# Side-chain swaps in a minibinder for 6-carboxy-5,6,7,8-tetrahydropterin synthase

The target was 6-carboxy-5,6,7,8-tetrahydropterin synthase from Actinomycetota.

Target sequence: MRTRVTRSVAFEAAHQLPWHPGTCRRLHGHHYRFEVTVEGPLDENGIVLDFDVLDEVVRREIVERYDHRYLNDLMDNPTAELIAGAAWKQLEAAGLQLAGLRLWETPDSSVELLP

Starting binder sequence: DQKRLIKLVLDFYYEIRIFYEKDPELYREMKKIVDGLLEKIEDGEITEEQARKIFKENYSKYYEKLKR

Predicted complex (target, then binder):
């Protein structure tokens, strides 16, 4: 049996993709929703990771970096894929054992990263 | 000028965030309205003041739908 725990956070940010042939080339924004999944054995208290600890790490590494930002100031090509990839590296560096990360750019559209 | 437009984008998306979790269809409709207003500002068809007025009117209308 493998045990995973997931924490969801959200933020609003602006970006543009100048190379895009459609409307994404213009300055616009999204409500971004991140689902961060970690995996590990149960500890002596029967948990993988305290949800409050997971929340603190995810908010510090994702929300505090990107919320209310113009993402082009932070990275050259802020596609959903590259935003999620940067978030993955940040969360790994913070010590999380990631089993998955999903970024929703709209209620219908997401990018999923797996190990 | 660019910085002011960026702030407007962020303000609009912050305001409509309440629709995302409660009614994704209303969120999609408000997002379309917001994106349309931003395009019209960039094209010089309306001012930021006019866009904020149009946004407020639509927000109030859609917010009432959300309360149901």
């Amino acid at each position: 049996m493998r045990t995973r725990v997931t924490r969801s956070v959200a933020f609003e940010a602006a970006h543009q993709l100048p190379w895009h042939p459609g409307t994404c080339r213009r300055l616009h924004g999204h409500h971004y929703r991140f689902e961060v999944t970690v995996e590990g054995p149960l500890d002596e208290n029967g948990i993988v990771l305290d949800f409050d600890v997971l929340d603190e790490v995810v908010r510090r590494e994702i929300v505090e970096r990107y919320d209310h930002r113009y993402l082009n100031d932070l990275m050259d090509n802020p596609t959903a894929e590259l935003i999620a990839g940067a978030a993955w590296k940040q969360l790994e560096a913070a010590g999380l054992q990631l089993a998955g990360l999903r970024l929703w750019e709209t209620p219908d559209s997401s990018v999923e990263l797996l190990p | 000028d660019q910085k002011r437009l960026i702030k407007l984008v962020l303000d609009f998306y912050y305001e409509i965030r309440i629709f995302y979790e409660k009614d994704p269809e209303l969120y999609r409709e408000m997002k379309k309205i917001v994106d349309g207003l931003l395009e019209k500002i960039e094209d010089g068809e309306i001012t930021e003041e006019q866009a904020r007025k149009i946004f407020k009117e639509n927000y109030s209308k859609y917010y009432e739908k959300l309360k149901r």

All structures and outcomes here are model predictions, untested by experiment.

## Step 1: L5->I, Y20->L, E39->W, D43->W

This variant was predicted to lose much of the starting affinity. Binder I5 lost leucine's contact with target L27, and W43 traded a salt bridge to target R26 for packing. L20 still lay against target H31 and P107, and W39 added a hydrogen bond to the backbone of target L27. No single swap could be blamed.

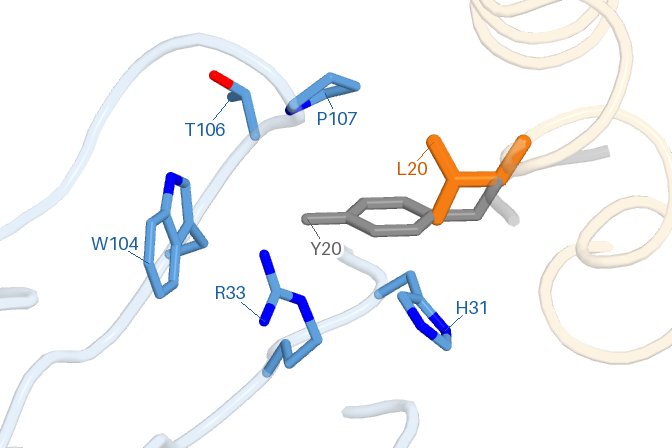
Y20->L, with the old side chain gray, the new one orange, and target residues including H31 and P107 blue. Here and below, any dashes link polar atoms that lie close in one sampled model; only those that persist from model to model count as bonds in the text.

## Step 2: Y20->R, E21->A

With these swaps, modelled association was strongly disfavored relative to the start. Binder R20 hydrogen-bonded to the backbone of target H31 and T106 but sat near target R33, while A21 removed a nearby negative charge. Repulsion between the arginines may have outweighed the new bonds.

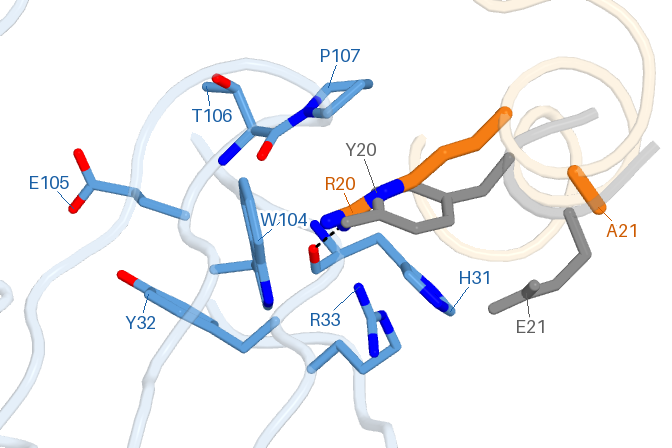
Y20->R and E21->A near target H31, R33 and T106.

## Step 3: V9->W, Y14->H, R28->N, E39->Y

Swapping in these residues left a much weaker predicted binder. W9 lacked valine's contact with target A14, and neutral N28 gave up the salt bridge to target D108. New hydrogen bonds, from binder H14 to target E12 and binder Y39 to the backbone of target L27, apparently did not compensate.

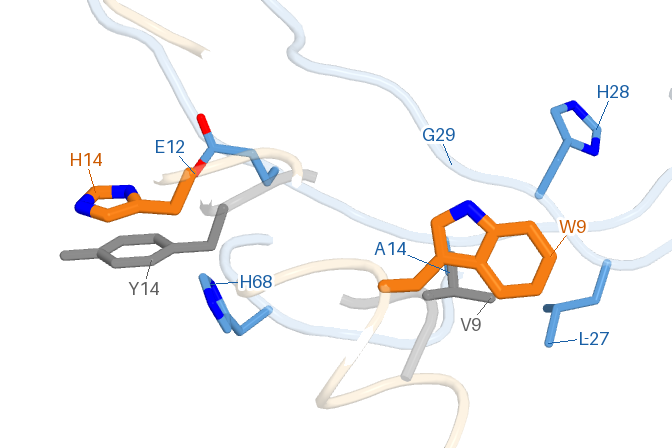
V9->W and Y14->H near target E12, A14, H28 and H68.

## Step 4: Q2->N, V9->Y, E21->W, E39->P

This variant was computed to associate far less readily than the start. Binder Y9 touched only target L27, where valine had also reached A14 and H28, suggesting a poor fit for a large ring. The shorter N2 lost the hydrogen bond to target Q16, and proline may have strained helix 2, although W21 gained packing against target H31 and R33.

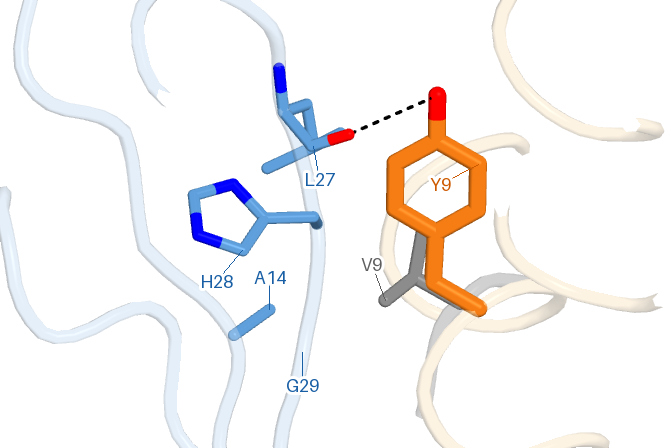
V9->Y beside target A14, L27 and H28.

## Step 5: I6->M, Y13->R

Given these swaps, binding was expected to fall far short of the start. On helix 1, I6 had rested against target L27 and Y70, and Y13 against target E12, G29 and H30. The variant could not be placed reliably on the target, so its contacts offered no explanation.

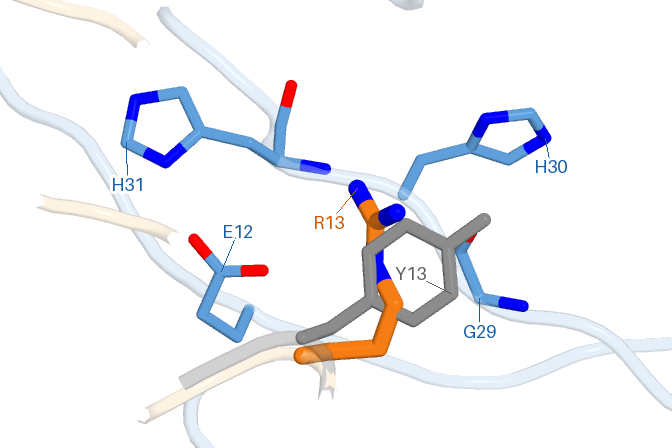
Y13->R with target E12, G29 and H30.

## Step 6: I6->L, Y13->Q, Y20->E, K31->T

The predicted effect was much weaker binding. Binder Q13 and T31 each lost a hydrogen bond to the backbone of target G29, and L6 no longer reached target L27. Binder Q13 and E20 kept the tyrosines' packing partners, but these polar side chains may have been costlier to bury.

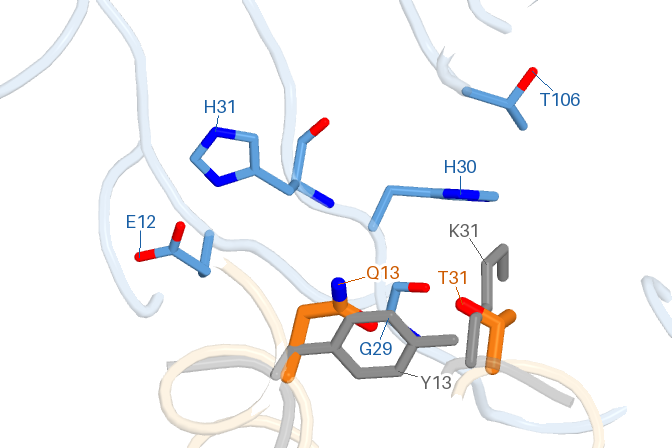
Y13->Q and K31->T around target G29 and H30.

## Step 7: R28->K, K31->E

This variant gained predicted affinity and became the best design so far. On helix 2, K28 kept the salt bridge to target D108 and added packing against that residue and neighboring P107. Binder E31 lost the hydrogen bond to target G29 and only grazed the surface. Lysine's closer fit seemed the likelier benefit, though neither swap was isolated.

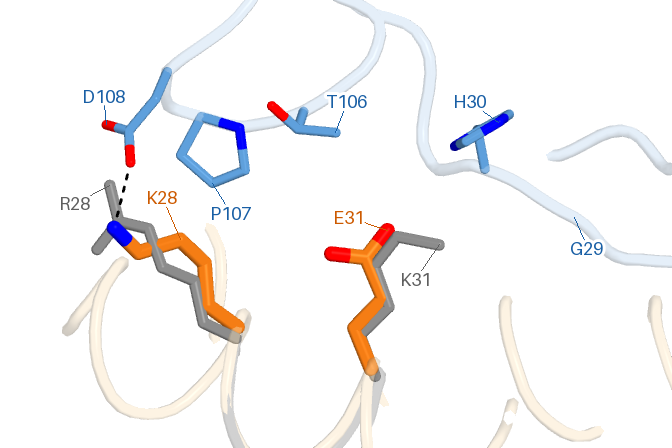
R28->K and K31->E near target G29, P107 and D108.

## Step 8: R17->T, K28->R

For this binder, computed association was disfavored relative to the best design so far. R28 retained the salt bridge to target D108 without lysine's packing, consistent with a preference for lysine. Binder T17 still touched target E12, but removing a positive charge beside that acid may also have hurt.

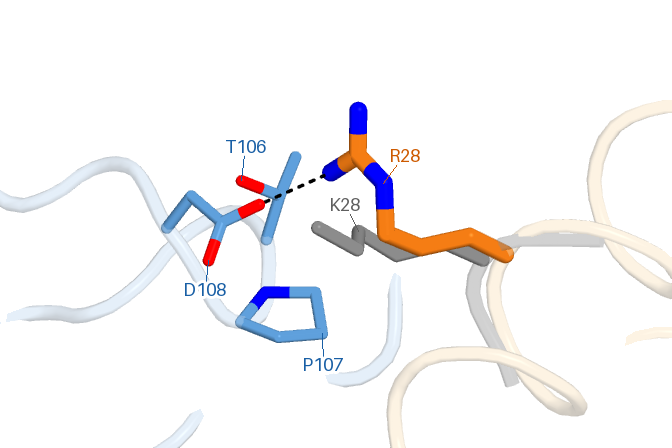
K28->R beside target P107 and D108.

## Step 9: Y20->V, D43->V

The two valines left an about equally good predicted binder and were not kept. V20 held target H31 but not P107, and V43 abandoned the salt bridge to target R26. Neither lost contact appeared essential.

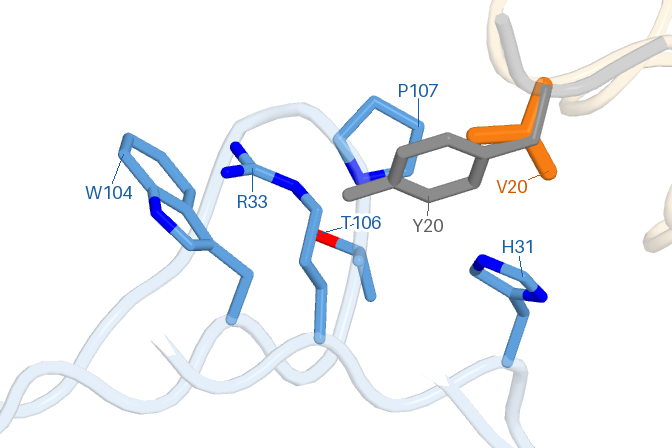
Y20->V near target H31 and P107.

## Step 10: E31->K, E39->I

This variant was modelled to associate about as readily as the best design so far, which stayed unchanged. Binder K31 hydrogen-bonded to target H30 and the G29 backbone, while I39 lay against target R26 as glutamate had. The contacts did not explain why the added bonds brought no gain.

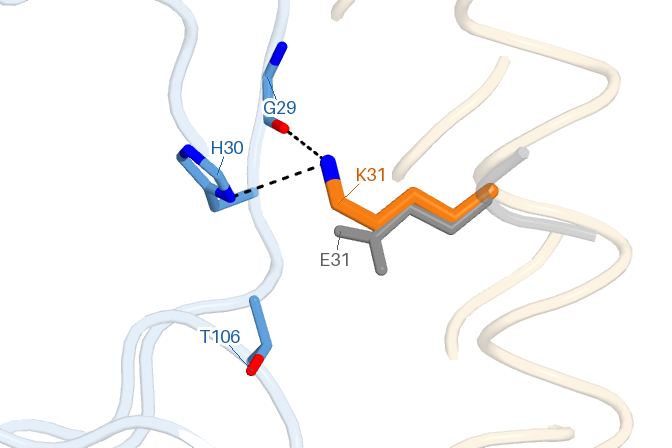
E31->K beside target G29, H30 and T106.

## Step 11: L10->F, E21->K

With this pair, the variant was expected to bind less well than the best design so far. Binder F10 kept leucine's contacts with target A13, A14 and H68 and added R69, but binder V9 and R17 lost target H28 and E12, respectively. The ring may have displaced helix 1, or binder K21 may have been repelled by target R33.

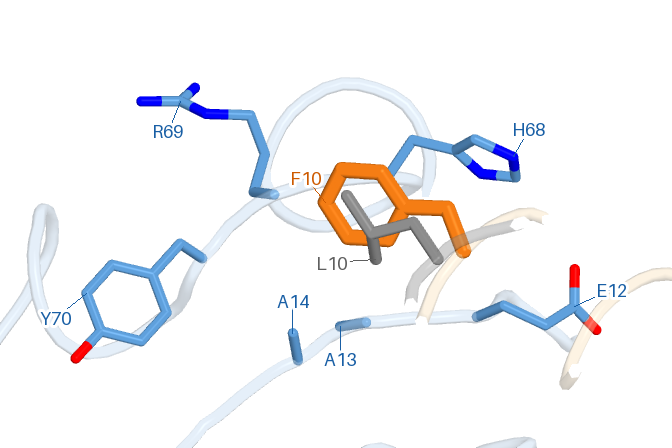
L10->F among target A13, A14, H68 and R69.

## Step 12: Q2->Y, Y14->R, R17->K, Y20->Q

Together these swaps made predicted binding much weaker. Binder R14 formed salt bridges with target E12 and D67, Y2 reached target L27, and K17 added target H31. However, binder positions 20 and 24 both lost target P107, and Y27 lost its bond to the backbone of target H31. Loosening that patch may have outweighed the gains.

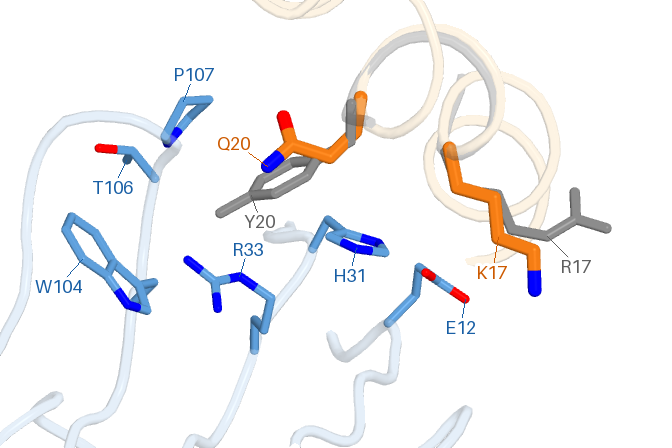
Y20->Q and R17->K near target E12, H31 and P107.

## Step 13: Y14->R, D43->E

This variant was predicted to roughly keep the affinity of the best design so far and was set aside. Where tyrosine had only brushed target E12, binder R14 bridged to target E12 and D67, while E43 lost the bridge to target R26. The effects may have cancelled, or both been small.

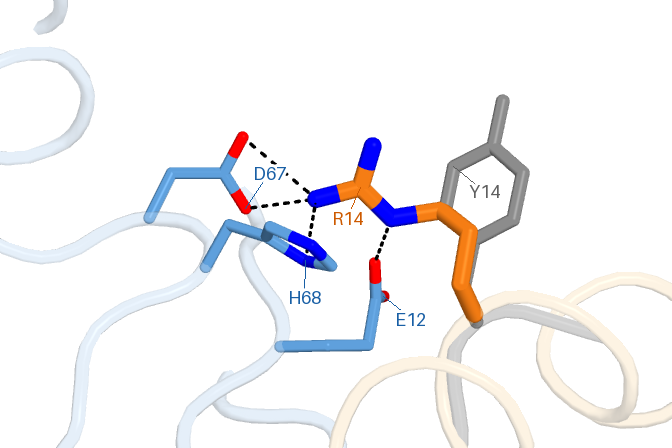
Y14->R beside target E12, D67 and H68.

## Step 14: Q2->F, Y13->M

Modelled association was favored over the best design so far, and both swaps were carried forward. Binder F2 replaced a hydrogen bond to target Y70 with packing against target L27 and Y70, a patch suited to an aromatic ring. M13 still covered target E12, G29 and H30 without tyrosine's hydrogen bond. Nonpolar packing at either position could have supplied the gain.

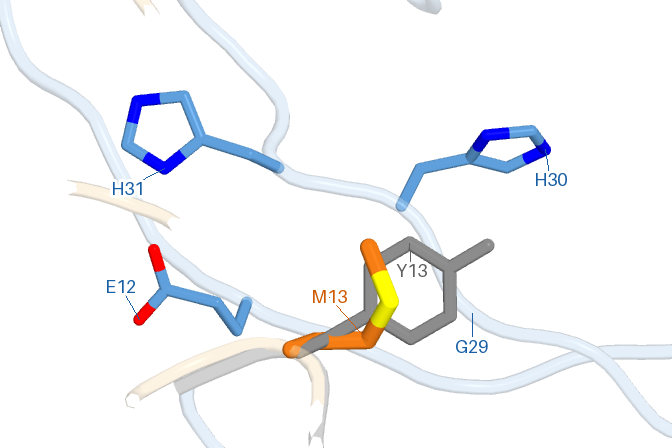
Y13->M beside target E12, G29 and H30.

## Step 15: M13->R, Y20->Q

Swapping in this pair left a far weaker predicted binder. R13 hydrogen-bonded to the backbone of target G29 but lost methionine's packing against target E12 and H30. Q20 kept tyrosine's partners, though binder P24 lost target P107. Either position may have suffered from greater polarity.

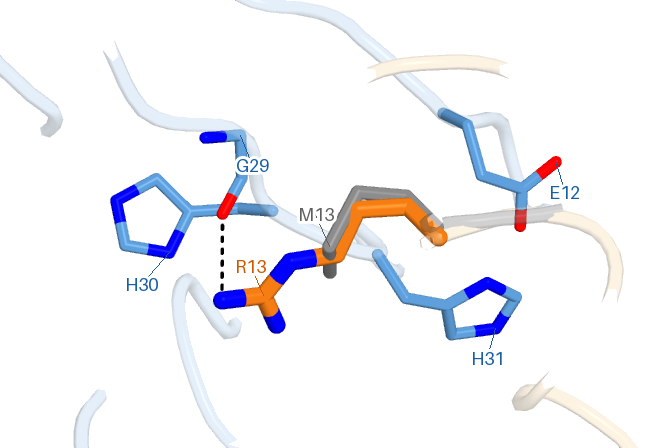
M13->R near target E12, G29 and H30.

## Step 16: V9->T, E31->K, L38->V, E39->I

This variant was computed to associate more readily than the best design so far and replaced it. Binder V38 settled against target L27, which leucine had only skimmed, while T9 kept target H28 and released L27. K31 regained its bond to the backbone of target G29, and I39 stayed against target R26. Those last two swaps had made little difference in step 10, pointing tentatively to T9 or V38.

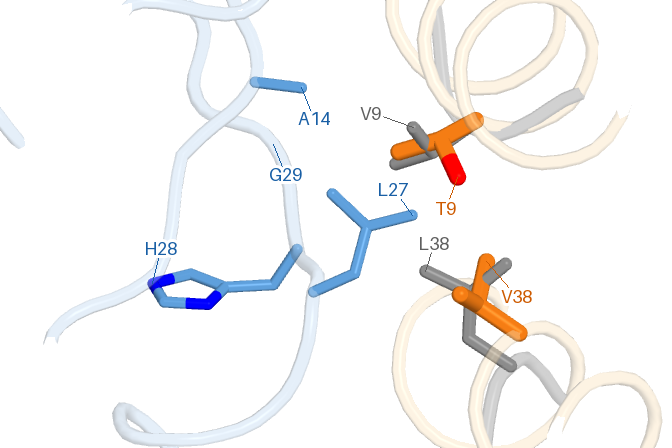
V9->T and L38->V around target L27 and H28.

## Step 17: F2->V, R17->N, Y20->M, V38->L

Given these swaps, binding was expected to fall short of the best design so far. Binder V2 lost target L27 and Y70, L38 only grazed target L27, and N17 scarcely reached target E12. M20 kept tyrosine's partners, so the other three losses offered the more plausible explanation.

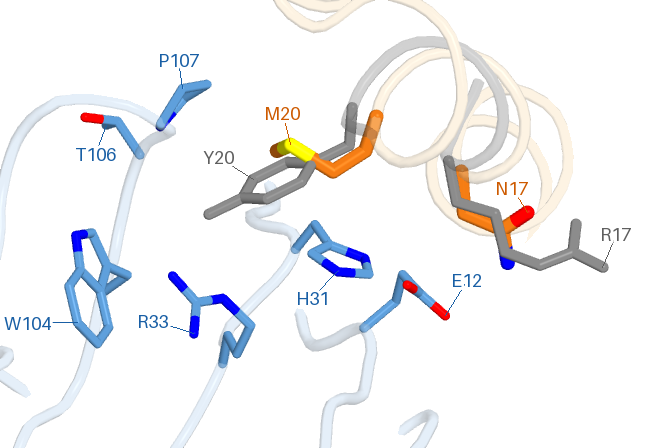
Y20->M and R17->N near target E12, H31 and P107.

## Final design

The step 16 design was best overall, with predicted binding far better than the start. It carried Q2->F, V9->T, Y13->M, R28->K, L38->V and E39->I.

Final sequence: DFKRLIKLTLDFMYEIRIFYEKDPELYKEMKKIVDGLVIKIEDGEITEEQARKIFKENYSKYYEKLKR

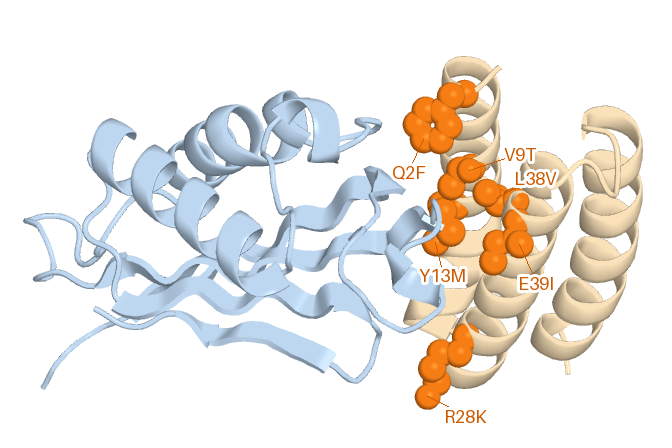
The final complex, with the target pale blue, the binder pale orange and side chains differing from the start as orange spheres.

## What this target wants

Because swaps came in groups, individual preferences remained inferences. Around target L27 and Y70, the predictions favored nonpolar cover from binder F2, L5, I6 and V38. Along helix 1, they favored a small residue at 9 against target H28, leucine at 10 against target A13, A14 and H68, methionine or tyrosine at 13 over target G29 and H30, and arginine at 17 beside target E12.

Binder Y20, P24 and Y27 covered the patch formed by target H31 and P107, with lysine favored at 28 for target D108. Position 31 accepted lysine or glutamate. Binder I39, E42 and D43 met target R26, though the D43 bridge appeared dispensable.

The predictions argued against large rings at binder 9 and 10, arginine or glutamine at 13, and charged residues or glutamine at 20. They also disfavored adding hydrogen bonds or salt bridges at the expense of existing packing.